The starting design is a 124-residue nanobody with no reliably predicted position on its target, a cupin type-2 domain from an Alphaproteobacteria protein. All structures and outcomes here are computed, with each design judged at its predicted interface, and none is measured.

Target sequence: MIGIAEIAPNVSIGRHTHPGPESGYLIEGGFELLIDGEAPRMLKAGDSYKVPPRTVHDAKTGPEGAKVIATYVVEKGQPIASPAK

Starting nanobody: QVQLVESGGGLVQAGGSLTLSCVASGRTFSLNASGWFRQAPGKEREFVAAIFLALGSTNYADSVKGRFTISRDDAKNTVYLQMNSLKPEETAVYYCAASDNFVLTPKDDRYDYWGQGTQVTVSS

Backbone model:
Amino acid sequence: MIGIAEIAPNVSIGRHTHPGPESGYLIEGGFELLIDGEAPRMLKAGDSYKVPPRTVHDAKTGPEGAKVIATYVVEKGQPIASPAK
Amino acid sequence: QVQLVESGGGLVQAGGSLTLSCVASGRTFSLNASGWFRQAPGKEREFVAAIFLALGSTNYADSVKGRFTISRDDAKNTVYLQMNSLKPEETAVYYCAASDNFVLTPKDDRYDYWGQGTQVTVSS
């Protein structure tokens, strides 16, 4: 699955997981990517990222918001994302 | 491909509460975001709230924060807007919107599907 995400400024997506890997490319704006077990990354337009399967992460947009092309590898009928604590 | 039907509008006194519902039908498996907009007569349509359907992440217009709550029931393909402490200025037609994309944005042109709207009238 590939999609475009467009998030308003200063929004937290919330901690969550995907059953498969996520790959993304930031088109506009920026966000802080918080992957459990890794140092935070500040991403800007032109950056790409990957999140391993079933890995808890969060994204928090900065003052410009963010527009991202993201891909997710999920089985048919499975939820693309699940909330986590 | 996706139809949205709002309900729950009506007449309420200032300070009162209403719950709006938006039922989605059709190819609802493609939806990733939903939200509410409103339009008062002679004004531009304005953003109220949005939610990521899978995660429950939300975004609210500043004017409604703390008074309105957007939520969803995945089993019923329904999104709700709980409106508390309503003001006469919030009299408007309220529209449900949804997108195939992950959008938590006030930009209404990012939403692919729209309901016909439900009237909310807040009297003094």
């Amino acid at each position: 699955m590939i999609g475009i995400a467009e998030i308003a400024p200063n929004v937290s997506i919330g901690r969550h997981t995907h059953p498969g890997p996520e790959s993304g490319y930031l088109i506009e704006g920026g966000f802080e990517l918080l992957i459990d077990g890794e140092a935070p990354r500040m991403l800007k337009a032109g950056d790409s990222y990957k999140v391993p399967p079933r890995t808890v992460h969060d994204a928090k947009t900065g003052p410009e918001g963010a527009k991202v092309i993201a891909t997710y590898v999920v089985e048919k009928g499975q939820p693309i994302a699940s909330p986590a604590k | 491909q996706v139809q949205l039907v709002e309900s729950g509008g009506g007449l309420v006194q200032a300070g009162g509460s209403l719950t709006l519902s938006c039922v989605a039908s059709g190819r609802t498996f493609s939806l990733n975001a939903s939200g509410w907009f409103r339009q008062a007569p002679g004004k531009e349509r304005e953003f109220v709230a949005a939610i990521f359907l899978a995660l429950g992440s939300t975004n609210y217009a500043d004017s409604v924060k703390g008074r309105f709550t957007i939520s969803r029931d995945d089993a019923k393909n329904t999104v709700y807007l709980q409106m508390n402490s309503l003001k006469p200025e919030e009299t408007a037609v309220y529209y449900c919107a949804a997108s195939d994309n992950f959008v938590l944005t006030p930009k209404d042109d990012r939403y692919d599907y729209w309901g016909q709207g439900t009237q909310v009238t807040v009297s003094s």

Residues are numbered sequentially along each chain, not by an antibody scheme. Mutations are always in the nanobody, whose binding loops are CDR1, CDR2 and CDR3. Each variant is made from the running best, initially the starting design, and compared with it.

## Variant 1: L55Q and F102P

What happens when L55Q puts a polar amide in CDR2 and F102P puts a rigid proline in CDR3?

Result: The calculation shows no real preference. Two hydrophobic side chains are replaced, but neither design has a dependable pose in which to judge their contacts. The starting design stays.

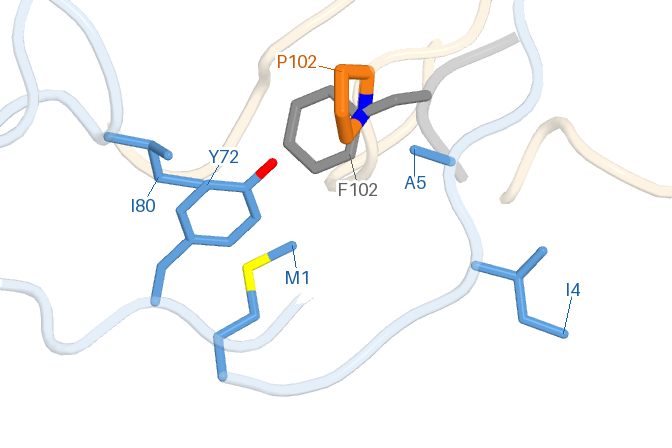
F102P near target M1, I4, A5, Y72 and I80, with the old side chain gray, the new one orange and target residues blue. Throughout, dashed lines are the polar contacts of just the one model drawn; the text follows the consensus of the predictions, so the two can differ.

## Variant 2: F102W, L104K and P106A

How does CDR3 fare with a larger ring from F102W, a positive charge from L104K and a freer backbone from P106A?

Result: The modelled interaction gets weaker, and the mutations are dropped. The pose remains uncertain, and none of the three can be blamed individually.

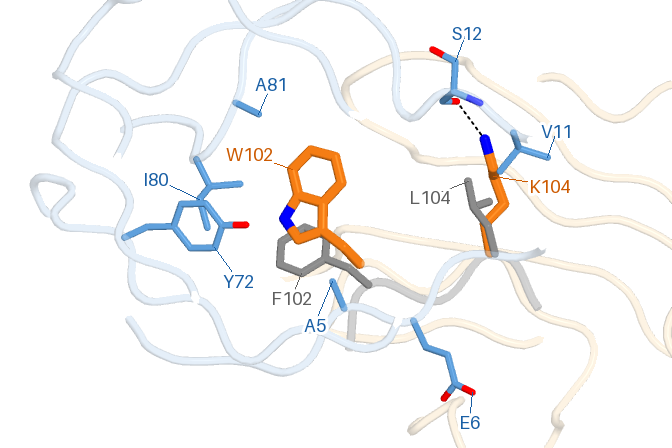
F102W and L104K with target A5, E6, V11, S12, Y72, I80 and A81.

## Variant 3: K107V

What does K107V do by swapping a long, charged CDR3 side chain for a short, hydrophobic one?

Result: The calculation disfavors it, so K107 stays. The lysine's charge or reach may be useful, although without a trustworthy pose no contact can show this.

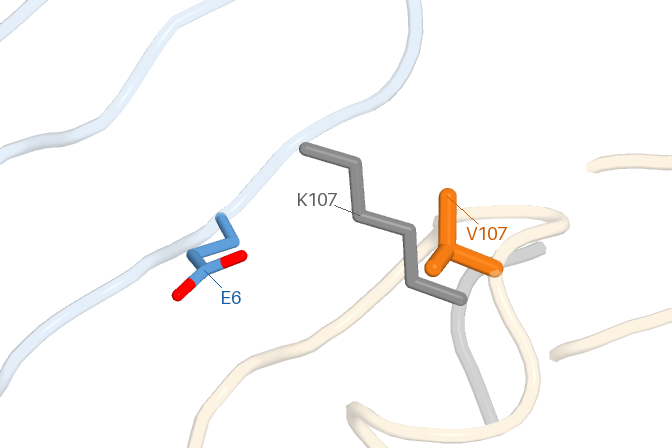
K107V beside target E6.

## Variant 4: L104R

What if L104R alone brings a positive charge into CDR3?

Result: A weaker interaction is predicted, and leucine is retained. Both variants with a positive residue here fare worse, hinting that such side chains suit it poorly, but the unsettled poses offer no structural reason.

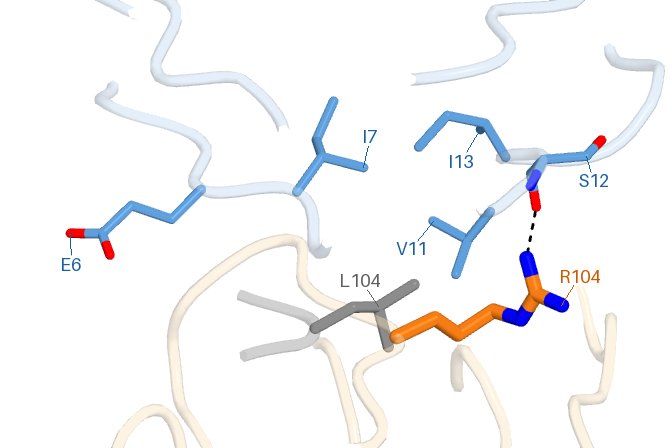
L104R with target E6, I7, V11, S12 and I13.

## Variant 5: F102E

How does the design respond when F102E exchanges a CDR3 aromatic ring for a carboxylate?

Result: This variant is disfavored by the calculation and set aside. Glutamate is costly to bury and offers less hydrophobic surface, but that is only a possible explanation while the nanobody's placement is unresolved.

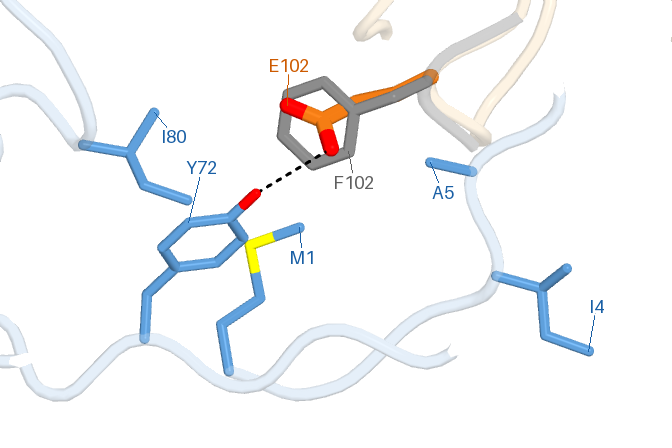
F102E with target M1, I4, A5, Y72 and I80.

## Variant 6: F52M and N101G

What comes of adding flexibility with F52M in CDR2 and N101G in CDR3?

Result: The modelled interaction is essentially unchanged. Trading a ring for methionine and removing an amide side chain yields no convincing pose, and the starting design remains the running best.

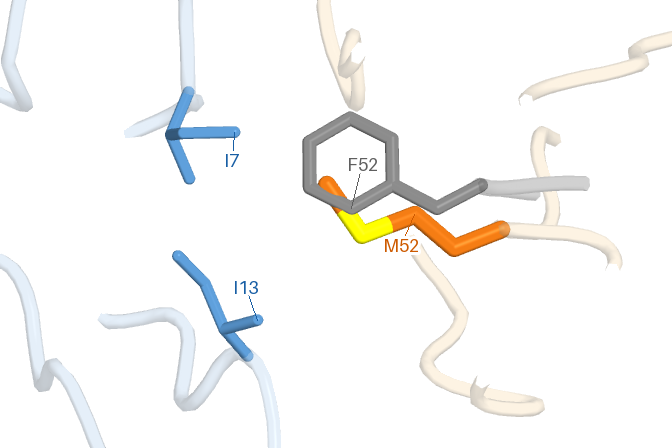
F52M with target I7 and I13.

## Variant 7: S57M, N59I and R110K

What happens when S57M and N59I make CDR2 more hydrophobic while R110K changes the positive group in CDR3?

Result: Together they weaken the modelled interaction, and the set is discarded. With no reliable contacts before or after, their separate effects are unknown.

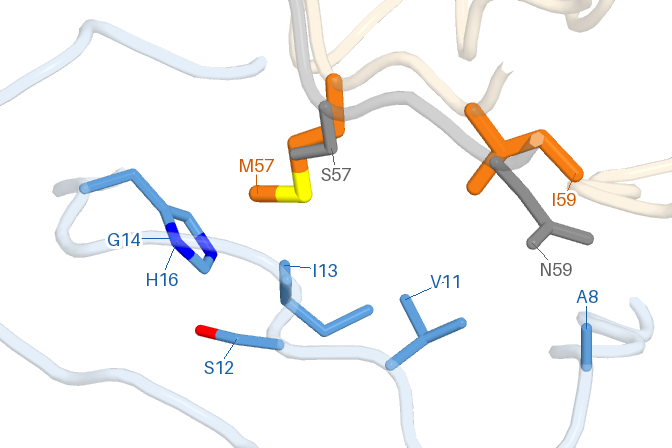
S57M and N59I with target A8, V11, S12, I13, G14 and H16.

## Variant 8: V103L

What is the effect of V103L, which lengthens a CDR3 side chain by one carbon?

Result: The modelled interaction gets much stronger, and this variant becomes the running best. A credible pose appears, with the nanobody's K107 and R110 forming salt bridges to target E6, and its L55 lying against the target's loops.

L103 itself only grazes target E6, too little to explain the gain. Valine branches right beside the backbone and restricts its shape, so replacing it may let CDR3 settle differently.

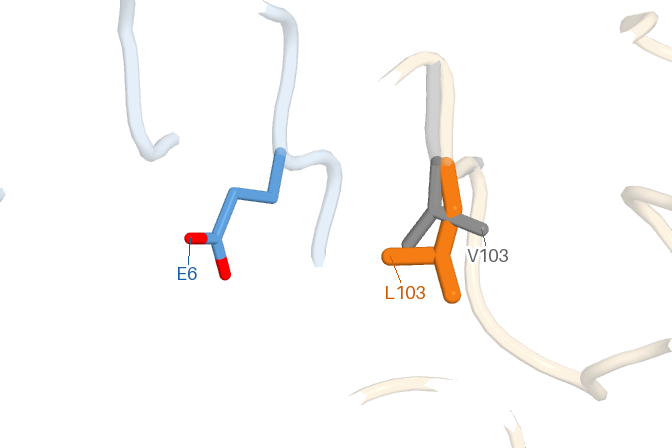
V103L beside target E6.

## Variant 9: T105I

What if T105I replaces a CDR3 hydroxyl with a larger hydrocarbon group?

Result: The calculation disfavors the swap, and T105 stays. Threonine lightly touches target E6 and A8, whereas isoleucine presses against E6 and I7. The nanobody's L103 also packs more closely on E6, but its K107 loses the salt bridge to that glutamate. The extra packing apparently fails to repay the lost charge pair.

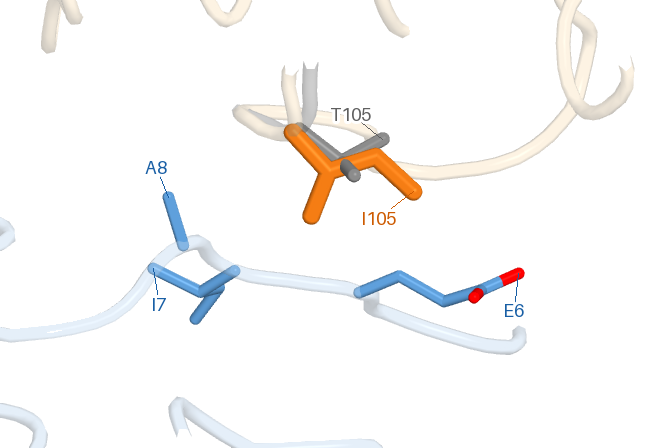
T105I with target E6, I7 and A8.

## Variant 10: L55K

How does CDR2 respond when L55K turns a leucine into a lysine?

Result: The predicted interaction is far weaker, so the mutation is rejected. L55 nestles against target H16, A81, S82 and P83, and with lysine the whole pose becomes unreliable. This largely uncharged patch probably suits a hydrophobic side chain and offers a positive charge no partner.

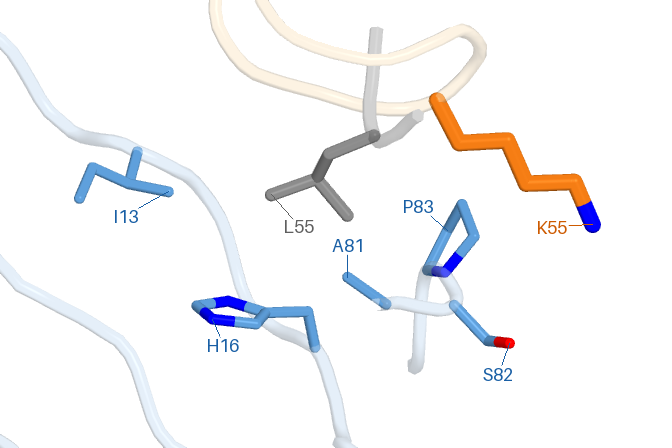
L55K, laid onto the earlier design's pose, with target I13, H16, A81, S82 and P83.

## Variant 11: T105I and K107R

What happens in CDR3 when T105I is paired with K107R, which keeps the positive charge?

Result: The modelled interaction weakens, and neither mutation is kept. I105 replaces threonine's light touch with packing against target E6, I7 and A8, and the nanobody's L103 sits closer against E6. However, R107 makes no lasting target contact, so lysine's salt bridge to E6 is gone.

The nanobody's L55 also loses target S82 and P83, and its F102 loses I80. Since T105I alone breaks that bridge too, arginine's share of the blame is unclear.

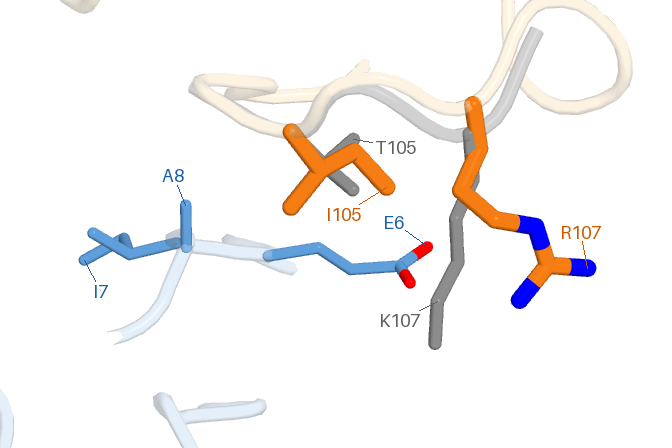
T105I and K107R with target E6, I7 and A8.

## Variant 12: N101F and R110K

How does CDR3 fare with an aromatic ring from N101F and a lysine from R110K?

Result: The calculation strongly disfavors the pair, which is dropped. Beforehand, N101 brushes target I4, while R110 rests against E6 and forms a salt bridge with it. Afterwards no dependable pose remains. The ring may crowd the target's strand, or lysine may fail to reproduce arginine's reach, and this variant cannot separate the two.

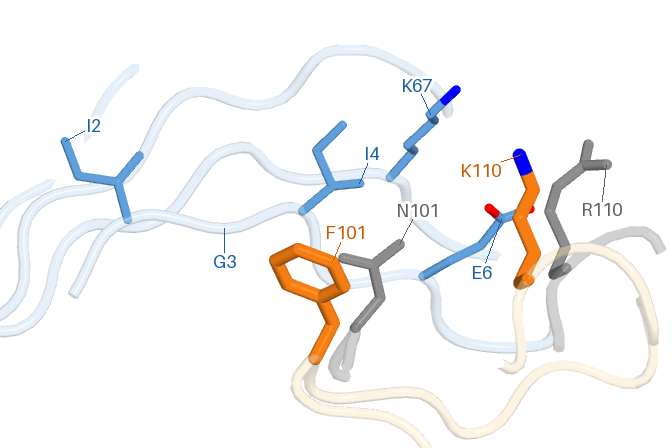
R110K and N101F with target I2, G3, I4, E6 and K67.

## Variant 13: L103Y, T105W and R110H

What do three rings in CDR3 do, introduced by L103Y, T105W and R110H?

Result: The modelled interaction gets much weaker, and the running best is unchanged. All three original residues contact target E6, L103 and T105 lightly and R110 through packing and a salt bridge. The variant has no secure pose. Crowding around E6 and the switch to a mostly neutral histidine are both plausible causes.

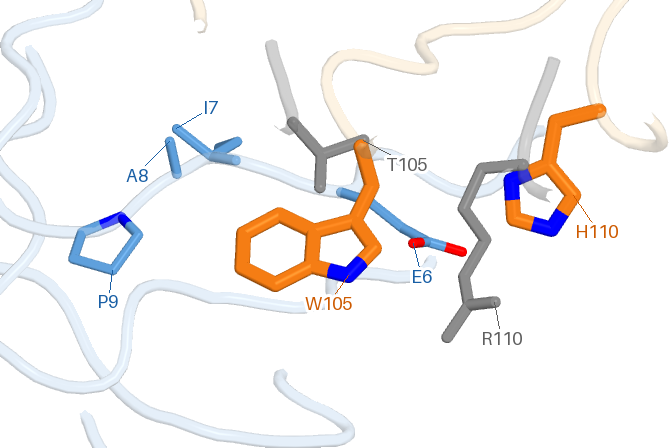
T105W and R110H with target E6, I7, A8 and P9.

## Variant 14: A33S, F52L and S57T

What follows from A33S in CDR1 together with F52L and S57T in CDR2?

Result: The calculation favors this variant, and all three mutations pass into the running best. Position 33 has no steady contact either way. F52 packs against target I7 and I13, while the smaller L52 just grazes I13. T57 preserves serine's packing on I13 and its hydrogen bond to that residue's backbone.

Elsewhere, the nanobody's N59 loosens its contact with target V11, and its R110 comes near the like-charged target K67. These contacts do not explain the improvement, and no single mutation can take the credit.

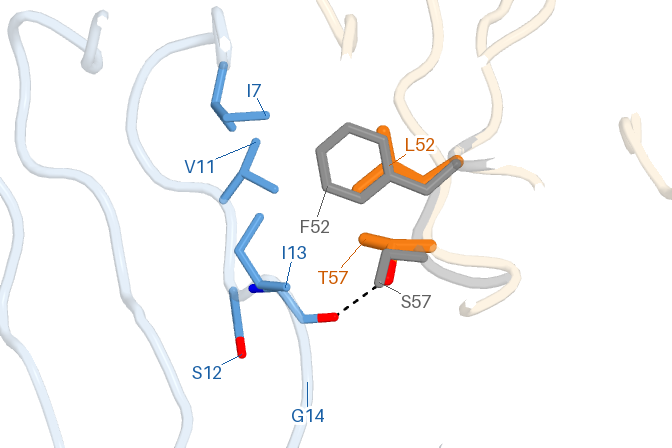
S57T and F52L with target I7, V11, S12, I13 and G14.

## Variant 15: N59I and L103S

What happens when N59I makes a CDR2 position hydrophobic and L103S makes a CDR3 position small and polar?

Result: The modelled interaction gets stronger, giving a new running best with both mutations. I59, like asparagine, only skims target A8 and V11. S103 replaces leucine's faint contact with a hydrogen bond to the backbone of target E6.

The nanobody's N101 now packs against target G3, and its K107 against E6. Its F102 gains A81 while giving up M1, A5 and a backbone hydrogen bond with I4. Serine's bond is an appealing explanation, but its effect is not isolated from that of N59I.

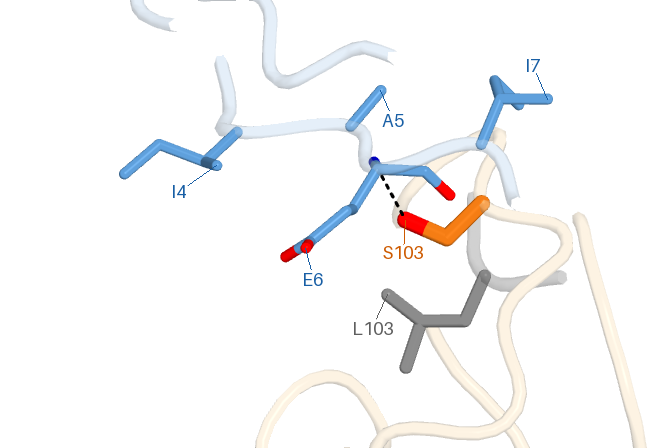
L103S with target I4, A5, E6 and I7.

## Variant 16: K107F

What if K107F puts an aromatic ring in place of this CDR3 lysine?

Result: The predicted interaction is weaker, so K107 is kept. Phenylalanine still lies against target E6 but cannot form the salt bridge. The nanobody's F29 gains contact with target K76 and its R110 moves away from K67, while its N101 loses G3. Losing the charge pair is the likeliest cost, consistent with the result for K107V.

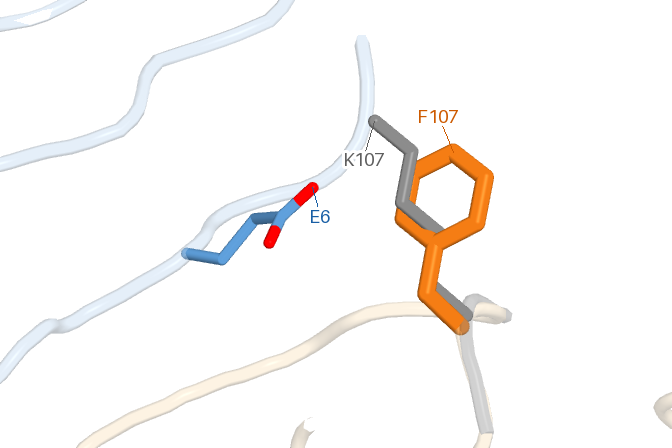
K107F beside target E6.

## What this target wants

The best design overall is variant 15, carrying A33S, F52L, S57T, N59I and V103S relative to the start. The calculation favors it by a wide margin over the starting design and predicts its interface with confidence.

Final nanobody: QVQLVESGGGLVQAGGSLTLSCVASGRTFSLNSSGWFRQAPGKEREFVAAILLALGTTIYADSVKGRFTISRDDAKNTVYLQMNSLKPEETAVYYCAASDNFSLTPKDDRYDYWGQGTQVTVSS

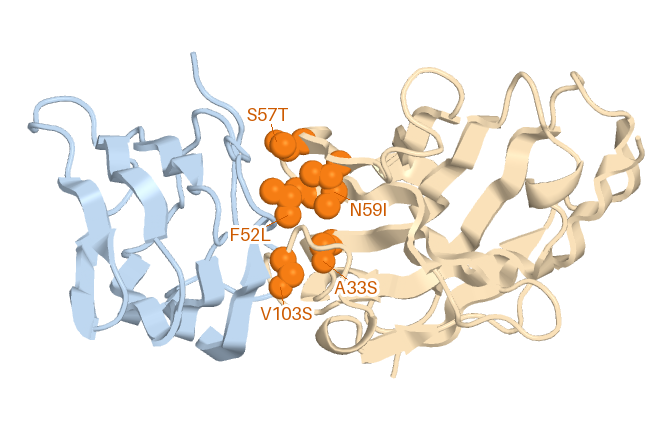
The final complex, with the target pale blue, the nanobody pale orange and side chains that differ from the start as orange spheres.

The predictions favor a CDR3 that follows the target's strand around E6. The nanobody's N101 and S103 hydrogen-bond to the backbone of target I4 and E6, respectively, and its L104 pairs backbone to backbone with E6 and A8. Lysine at 107 and arginine at 110 form salt bridges with E6, and a modest threonine at 105 packs against it.

On the target's loops, the predictions favor mostly hydrophobic side chains. The nanobody's L55 covers target H16, A81, S82 and P83, its A54 meets A81, and its F102 rests on I13, I80 and A81. At 57, a small hydroxyl-bearing residue packs against target I13 and bonds to its backbone.

The calculation argues against lysine at 55, glutamate at 102, arginine at 104 and valine at 103, though the last three are seen only in uncertain poses. It also disfavors isoleucine at 105 and uncharged replacements at 107, which suggests that packing around target E6 should not come at the expense of a salt bridge.